Q: The target is the SCP2 sterol-binding domain-containing protein from a Saprospiraceae bacterium, possibly just one domain: METFDFLMNLPNKVNALALEGMNTCFHFDLEGEGGGQVSVIVENGKMISQSGLVGTASCIIRAQAADLKKVFKGELNPMMAILTGKLKISNQAEMLKFAKLLGWM

The starting nanobody is: QVQLVESGGGSVQAGGSLRLSCAASGKTSNIQQWGWFRQAPGKEREGVAALSVDVGITYYADSVKGRFTVSLDNAKNTVYLQMNSLKPEDTALYYCAARVVWRDSNGQVRFTRYWGQGTQVTVSA

Predicted complex (target, then binder):
Amino acid sequence: METFDFLMNLPNKVNALALEGMNTCFHFDLEGEGGGQVSVIVENGKMISQSGLVGTASCIIRAQAADLKKVFKGELNPMMAILTGKLKISNQAEMLKFAKLLGWM
Amino acid sequence: QVQLVESGGGSVQAGGSLRLSCAASGKTSNIQQWGWFRQAPGKEREGVAALSVDVGITYYADSVKGRFTVSLDNAKNTVYLQMNSLKPEDTALYYCAARVVWRDSNGQVRFTRYWGQGTQVTVSA
């Protein structure tokens, strides 16, 4: 599954109870094959994904889609990706909180 | 506008220790991540250690894990790399890097990475 499609389908794969009390917005701005722009919005325990960079984000993520896919697959360590510039995250604390809620941590 | 100055490099025998320092000046309040890189002759520059300021997470390349420790003195805007049990393979020019996240006048988020000039570490067999 391409990175753009994964992010657009993310609301269908998350436990709604894990999102209770969370209010945030992520902008994913991904280049290359399988990329695109996705806004992941969490409000009042509900998540939606929208194509494009919609509204104001609490955290912006920029990467090549292929590199972010490797991070999701455990093939590229996210701290090394950030260090080397393959992954740019404007608010690492917000992303970590999100990742923990989704069970990625 | 961040300037980075490394110090603490030198020559040591295998098994020895060195402590590198990297002092930042300028607009340092927006530094998101500190990193140490190294480049040996004829090789690509590689990431060695990273410290994320916001979350306090550190990460090390497998080749140095357990021997090197990165730490931050935030009051002094100085990151350190403690290098223990040094091996000849650790011989390289060591660079400090800092990644800054900022918003430009149009409100757009920007990512800028600053580099130091490097400090040489030479480990004799």
């Amino acid at each position: 599954m391409e990175t753009f499609d994964f992010l657009m389908n993310l609301p269908n794969k998350v436990n709604a109870l894990a999102l209770e009390g969370m209010n945030t917005c992520f902008h994913f701005d991904l280049e290359g094959e399988g990329g695109g722009q996705v806004s992941v919005i969490v409000e009042n325990g509900k998540m939606i994904s929208q194509s494009g960079l919609v509204g104001t984000a609490s955290c912006i993520i920029r990467a090549q889609a292929a590199d972010l896919k490797k991070v999701f697959k455990g093939e590229l360590n996210p701290m090394m990706a950030i260090l080397t510039g393959k992954l740019k995250i404007s608010n690492q604390a917000e992303m970590l909180k999100f990742a923990k809620l989704l069970g990625w941590m | 506008q961040v300037q980075l100055v490394e110090s603490g490099g030198g020559s040591v025998q295998a098994g020895g220790s060195l402590r590198l320092s990297c002092a930042a000046s300028g607009k340092t309040s927006n530094i998101q991540q500190w990193g140490w890189f190294r480049q040996a002759p004829g090789k690509e520059r590689e990431g060695v250690a990273a410290l994320s300021v916001d979350v306090g997470i550190t990460y090390y390349a497998d080749s140095v894990k357990g021997r090197f420790t990165v730490s931050l003195d935030n009051a002094k805007n100085t990151v350190y790399l403690q290098m223990n049990s040094l091996k000849p393979e650790d011989t390289a020019l060591y660079y400090c890097a800092a990644r800054v996240v900022w918003r430009d006048s149009n409100g757009q988020v920007r990512f800028t990475r600053y580099w130091g000039q490097g400090t040489q570490v030479t480990v004799s067999a």

How does it sit?

A: Numbered sequentially along each chain, the binder's Phe37, Ala50, Val55, Ile57 and Tyr59 cover a hydrophobic helical patch including target Met79, Met80, Leu83 and Leu96. Its Gln32 and Ser52 hydrogen-bond to target Gln92, while CDR3 reaches the loop around target Ile89. All structures and outcomes here are model predictions, and real binding may differ.

Q: What does Gln32Glu + Gln33Arg + Phe111Pro do, in CDR1 and CDR3?

A: It ranks far lower, with no reliable pose. It replaces Gln32's hydrogen bonding, Gln33's contact with target Ile82 and Phe111's packing on target Arg62 and Lys88 to Ser90, so no single cause stands out.

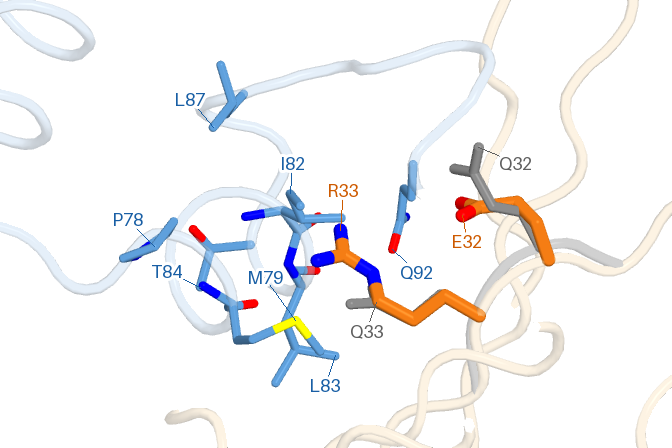
Gln32Glu + Gln33Arg overlaid on the earlier pose near target Ile82 and Gln92, with old side chains gray, new ones orange and target residues blue. Only one of the repeated predictions is pictured each time, with dashes for its possible hydrogen bonds; the description keeps to bonds found in a majority of the models.

Q: And Phe111Gln alone?

A: That is predicted to be harmful. Glutamine hydrogen-bonds to target Ile89's backbone, but the ring's packing disappears, the pose shifts and binder Gln32 loses contacts. A polar bond apparently cannot replace that broad, flat surface.

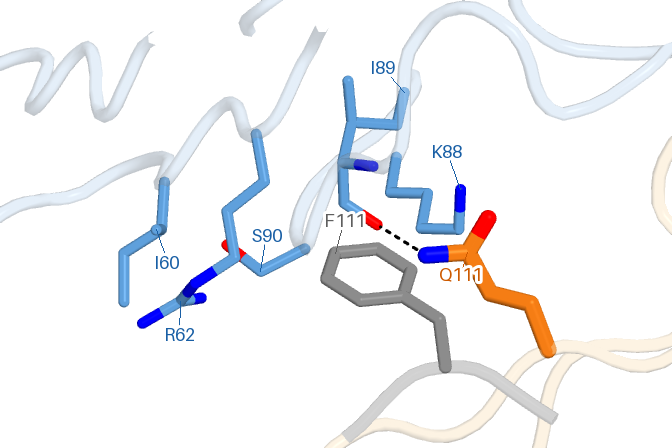
Phe111Gln beside target Arg62, Lys88, Ile89 and Ser90.

Q: What about Arg113Thr, in CDR3?

A: It ranks higher and becomes the current lead. Arginine bonded to the backbone of target Leu83 and Thr84; threonine keeps the Leu83 bond and packs against that leucine. Binder Gln33 also gains hydrogen bonds to target Met79 and Gln92. The shorter side chain may fit this helix end more snugly.

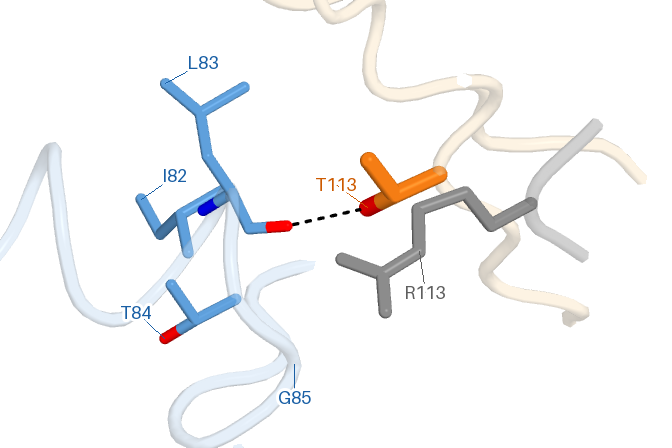
Arg113Thr beside target Leu83 and Thr84.

Q: How does Phe111Glu fare on that background?

A: It underperforms in silico. Glutamate touches target Lys88 and bonds to Ile89's backbone, but loses the packing on Ile89 and Ser90. Even beside a lysine, negative charge seems a poor substitute for the ring.

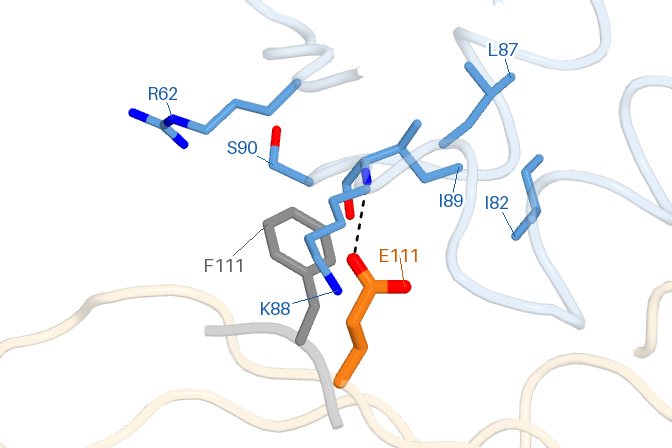
Phe111Glu near target Lys88, Ile89 and Ser90.

Q: And Gln32Arg + Gln33Asn + Val55Thr, across CDR1 and CDR2?

A: The mutant is predicted to be neutral, so the lead stays. Arg32 gives up glutamine's hydrogen bonds, Asn33 lets go of target Met79 but keeps Leu83 and Gln92, and Thr55 still meets target Leu96. The lost bonds look dispensable.

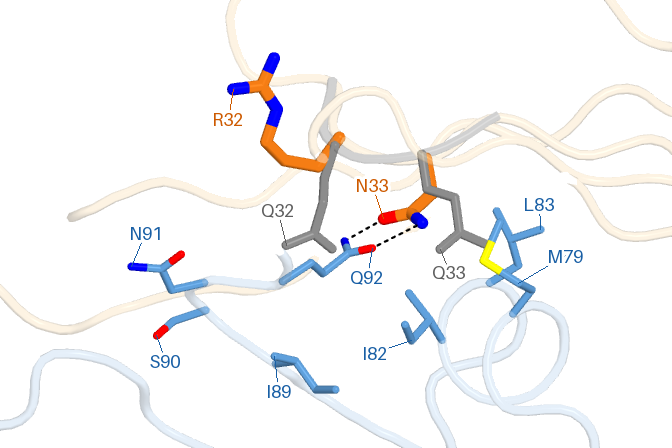
Gln32Arg + Gln33Asn near target Met79, Leu83 and Gln92.

Q: What comes of Gly35Arg + Leu51Ile + Phe111Val, one in each CDR?

A: It ranks far lower, and no convincing complex forms. Gly35 lay just beside target Leu83, and Leu51 only grazed target Met79. Arginine could crowd the first site while valine removes the ring at 111, but these effects cannot be separated.

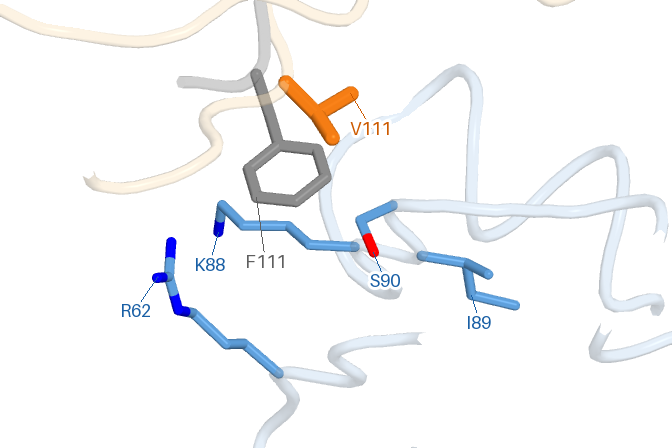
Phe111Val overlaid on the earlier pose, by target Arg62 and Lys88 to Ser90.

Q: What about Gln33Asn + Val55Thr + Ile57Leu?

A: Predicted affinity is essentially unchanged. Asn33 again retains target Leu83 and Gln92, Thr55 keeps valine's contacts and adds Gln92, and Leu57 covers target Met79 and Leu96 as isoleucine did. Similar shapes probably preserve the fit.

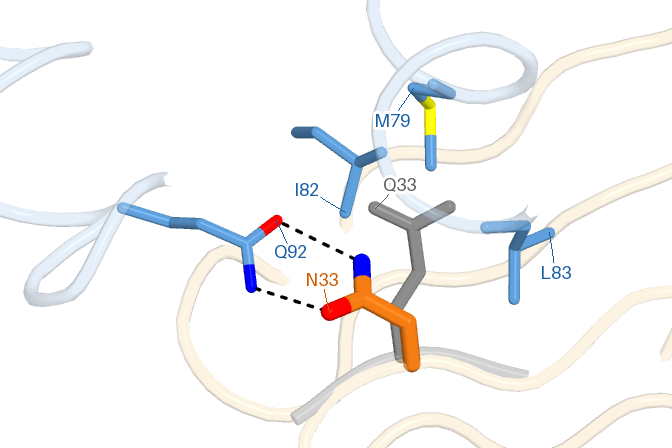
Gln33Asn near target Met79, Leu83 and Gln92.

Q: And Trp34Met + Asp54Glu + Arg103Tyr, again spanning the CDRs?

A: This outperforms the current lead in silico and replaces it. Asp54 had no stable contact, whereas the longer glutamate packs on target Gln92 and bonds to its backbone. Met34, like tryptophan, only brushes target Leu83, and Tyr103 newly grazes target Ser90. Glu54 is a plausible contributor, though no mutant isolates it.

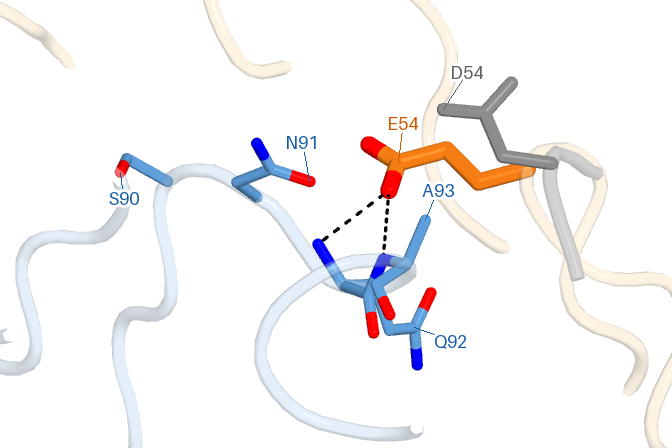
Asp54Glu near target Asn91, Gln92 and Ala93.

Q: What does Gln32Arg + Gln33Ser + Arg99Ser do, in CDR1 and CDR3?

A: It is predicted to be harmless, without advancing the lead. Arg32 hardly engages the target, and Ser33 keeps only target Leu83 and Gln92. Ser99 trades arginine's backbone bonds to target Ile82 and Leu87 for Leu83 packing, suggesting long side chains are optional at 33 and 99.

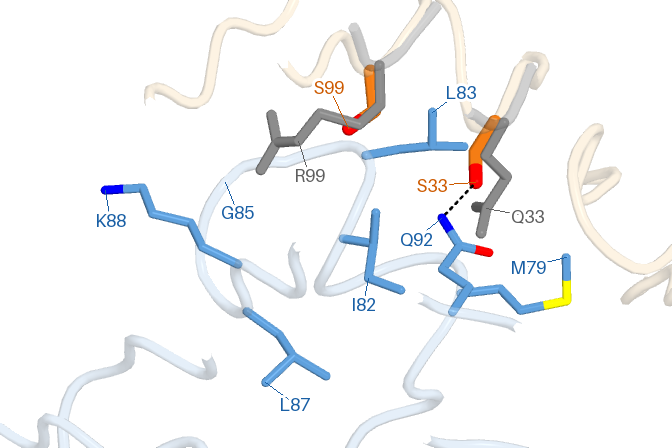
Gln33Ser + Arg99Ser near target Ile82, Leu83, Leu87 and Gln92.

Q: How about Ala50Leu + Ile57Leu + Phe111Tyr?

A: It is predicted to be strongly deleterious, leaving no dependable pose. Leu57 was tolerated earlier, so suspicion falls on extra bulk where Ala50 met target Met79, or the hydroxyl added to the ring against target Lys88 to Ser90.

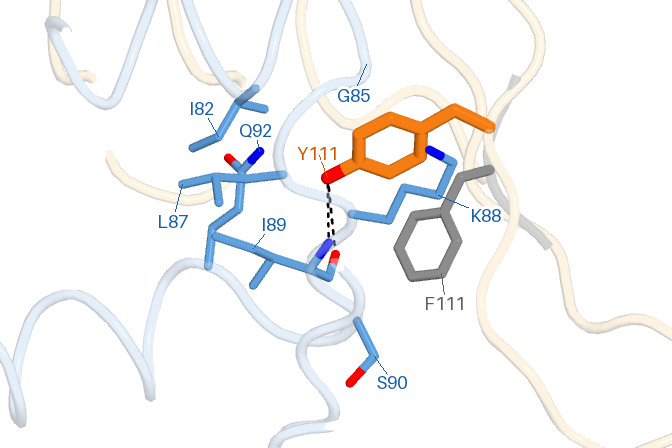
Phe111Tyr near target Lys88, Ile89 and Ser90.

Q: And Tyr59Arg + Arg99Lys + Phe111Leu, in CDR2 and CDR3?

A: This ranks far lower, and its placement is uncertain. It removes both Tyr59's ring from target Asn77, Met79 and Met80 and Phe111's from the loop. Since position 99 accepted serine, the lost aromatics are likelier causes.

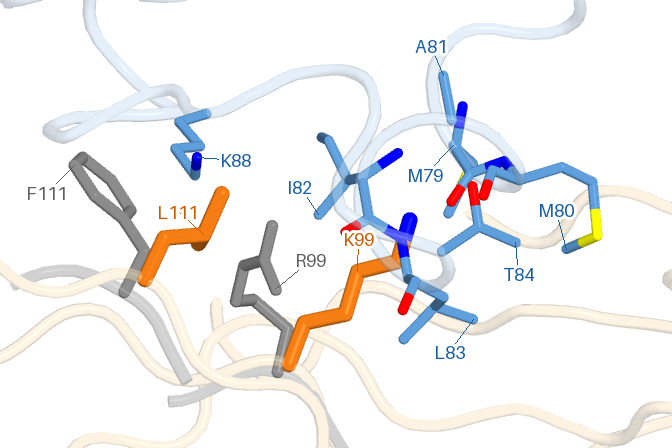
Arg99Lys + Phe111Leu overlaid on the earlier pose, near target Ile82, Leu83 and Lys88.

Q: What does Leu51Tyr do in CDR2?

A: It ranks level with the current lead, which stays. Either side chain merely skims target Met79, so the larger ring probably adds little to the interface.

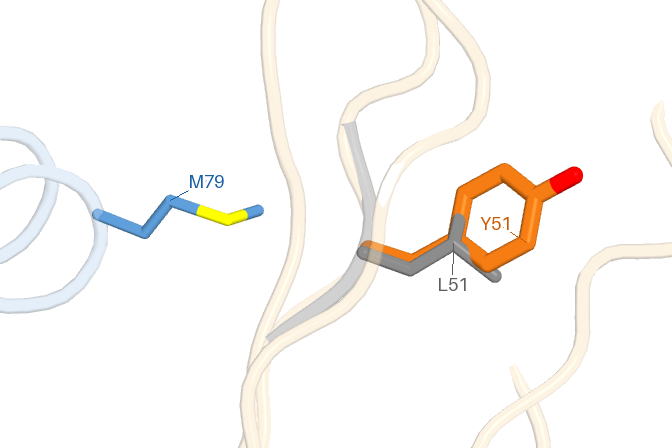
Leu51Tyr beside target Met79.

Q: And Thr58Lys, further along CDR2?

A: The prediction is neutral, and the mutation is not kept. Both residues scarcely reach target Met79, and the new charge finds no target partner.

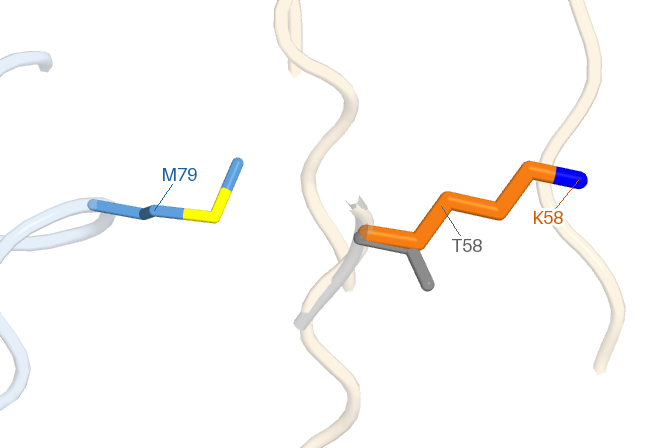
Thr58Lys beside target Met79.

Q: What about Ala97Tyr, at the base of CDR3?

A: Predicted affinity is lower. Alanine only just reached target Leu83. Tyrosine bonds to that residue's backbone, but binder Gln33 loses its packing on target Met79 and Ile82. The bulky ring may disturb the fit around the helix.

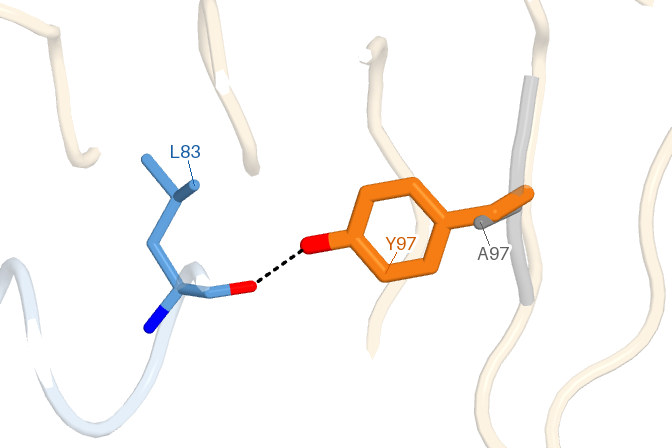
Ala97Tyr near target Leu83, with the old binder overlaid on the new pose.

Q: How does Leu51Ala + Ser52Gly + Thr58Asn fare, all in CDR2?

A: It ranks about the same, leaving the lead unchanged. Positions 51 and 58 remain marginal to target Met79. Gly52 loses serine's hydrogen bond to target Gln92, and binder Glu54 loses its contacts there too, so neither interaction appears essential.

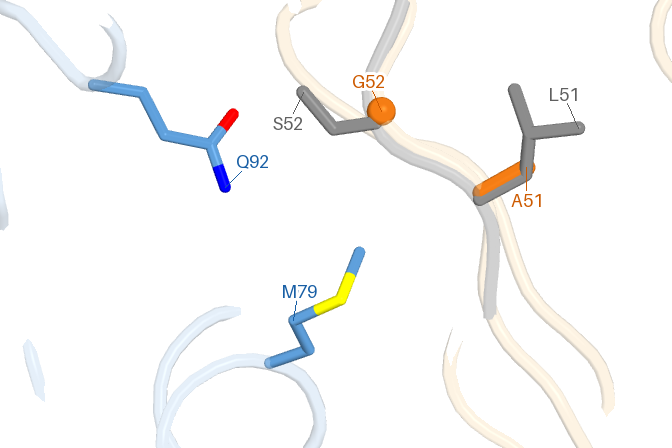
Leu51Ala + Ser52Gly near target Met79 and Gln92.

Q: And Leu51Pro + Ser52Ala + Tyr59Phe?

A: This mutant underperforms in silico. Ala52 loses the bond to target Gln92, a loss already tolerated with glycine. Phe59 keeps target Asn77 and Met80 but drops Met79, while Pro51 still only grazes it. Reduced packing or a proline-distorted backbone could be responsible.

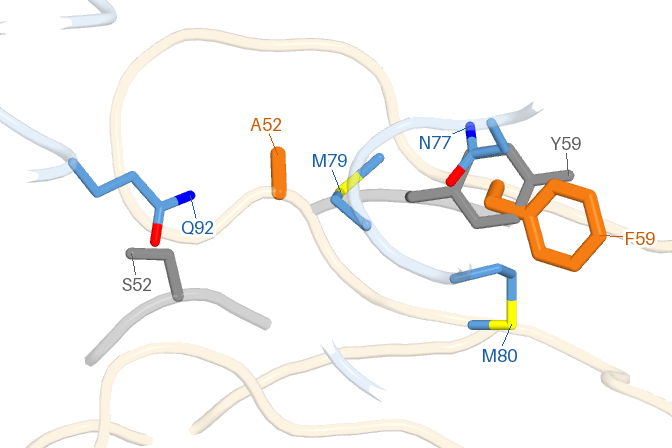
Ser52Ala + Tyr59Phe near target Asn77, Met79, Met80 and Gln92.

Q: What does Ile57Tyr do in CDR2?

A: It is predicted to be neutral and is not carried forward. Tyrosine keeps target Leu96 and gives up Met79, instead reaching Met105 and hydrogen-bonding to Lys100. Gains and losses seem to balance.

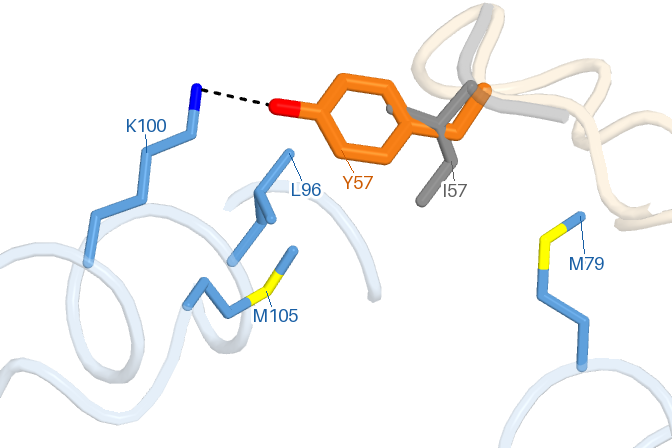
Ile57Tyr among target Met79, Leu96, Lys100 and Met105.

Q: And Gly35Ile, in CDR1?

A: It ranks far lower. Isoleucine packs against target Leu83, which glycine barely reached, but binder Gln33 loses its hold on target Met79 and Ile82. Together with the arginine mutant, this suggests the helix needs the room glycine leaves.

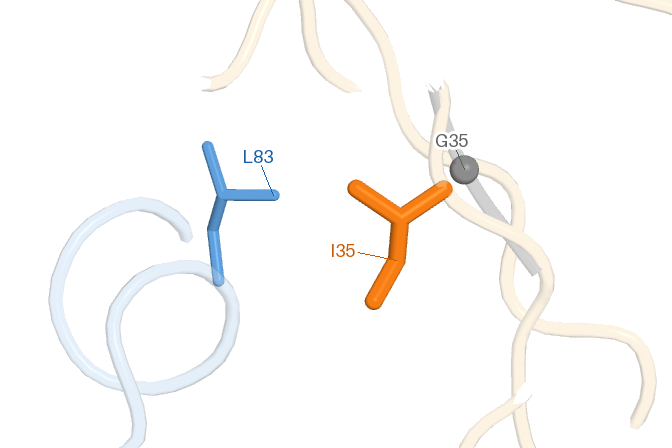
Gly35Ile near target Leu83, with the old binder overlaid on the new pose.

Q: Which design comes out best overall?

A: Trp34Met + Asp54Glu + Arg103Tyr + Arg113Thr ranks far higher than the start, with a confidently predicted interface. Its sequence is: QVQLVESGGGSVQAGGSLRLSCAASGKTSNIQQMGWFRQAPGKEREGVAALSVEVGITYYADSVKGRFTVSLDNAKNTVYLQMNSLKPEDTALYYCAARVVWYDSNGQVRFTTYWGQGTQVTVSA

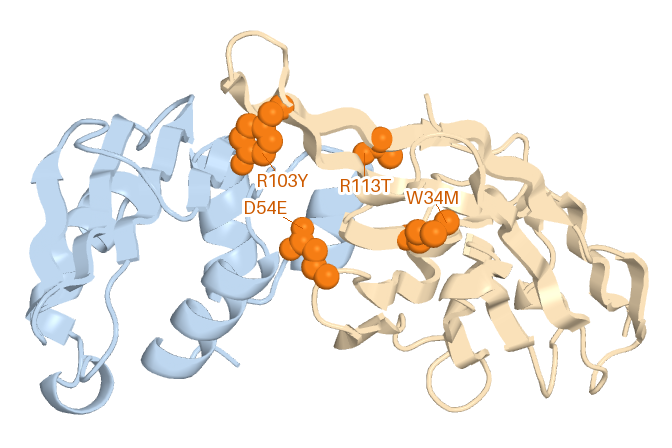
The final complex, with the target pale blue, the binder pale orange and side chains differing from the start as orange spheres.

Q: What does this target want from a binder?

A: The predictions favor a close, largely hydrophobic fit around target Met79, Met80 and Leu83, framed by binder Phe37 and Tyr59, with small residues at 35 and 97 and possibly 50. They favor phenylalanine at 111 against the target's Lys88 to Ser90 loop, and threonine over arginine at 113. Position 33 accepts glutamine, asparagine or serine, each bonding to target Gln92. Position 57 takes aliphatic or aromatic side chains against target Leu96. Glu54 is favored as part of a set with Met34 and Tyr103, while 51 and 58 tolerate variety, though proline at 51 is suspect. The changes to avoid are adding bulk beside target Leu83 and trading Phe111's packing for a hydrogen bond.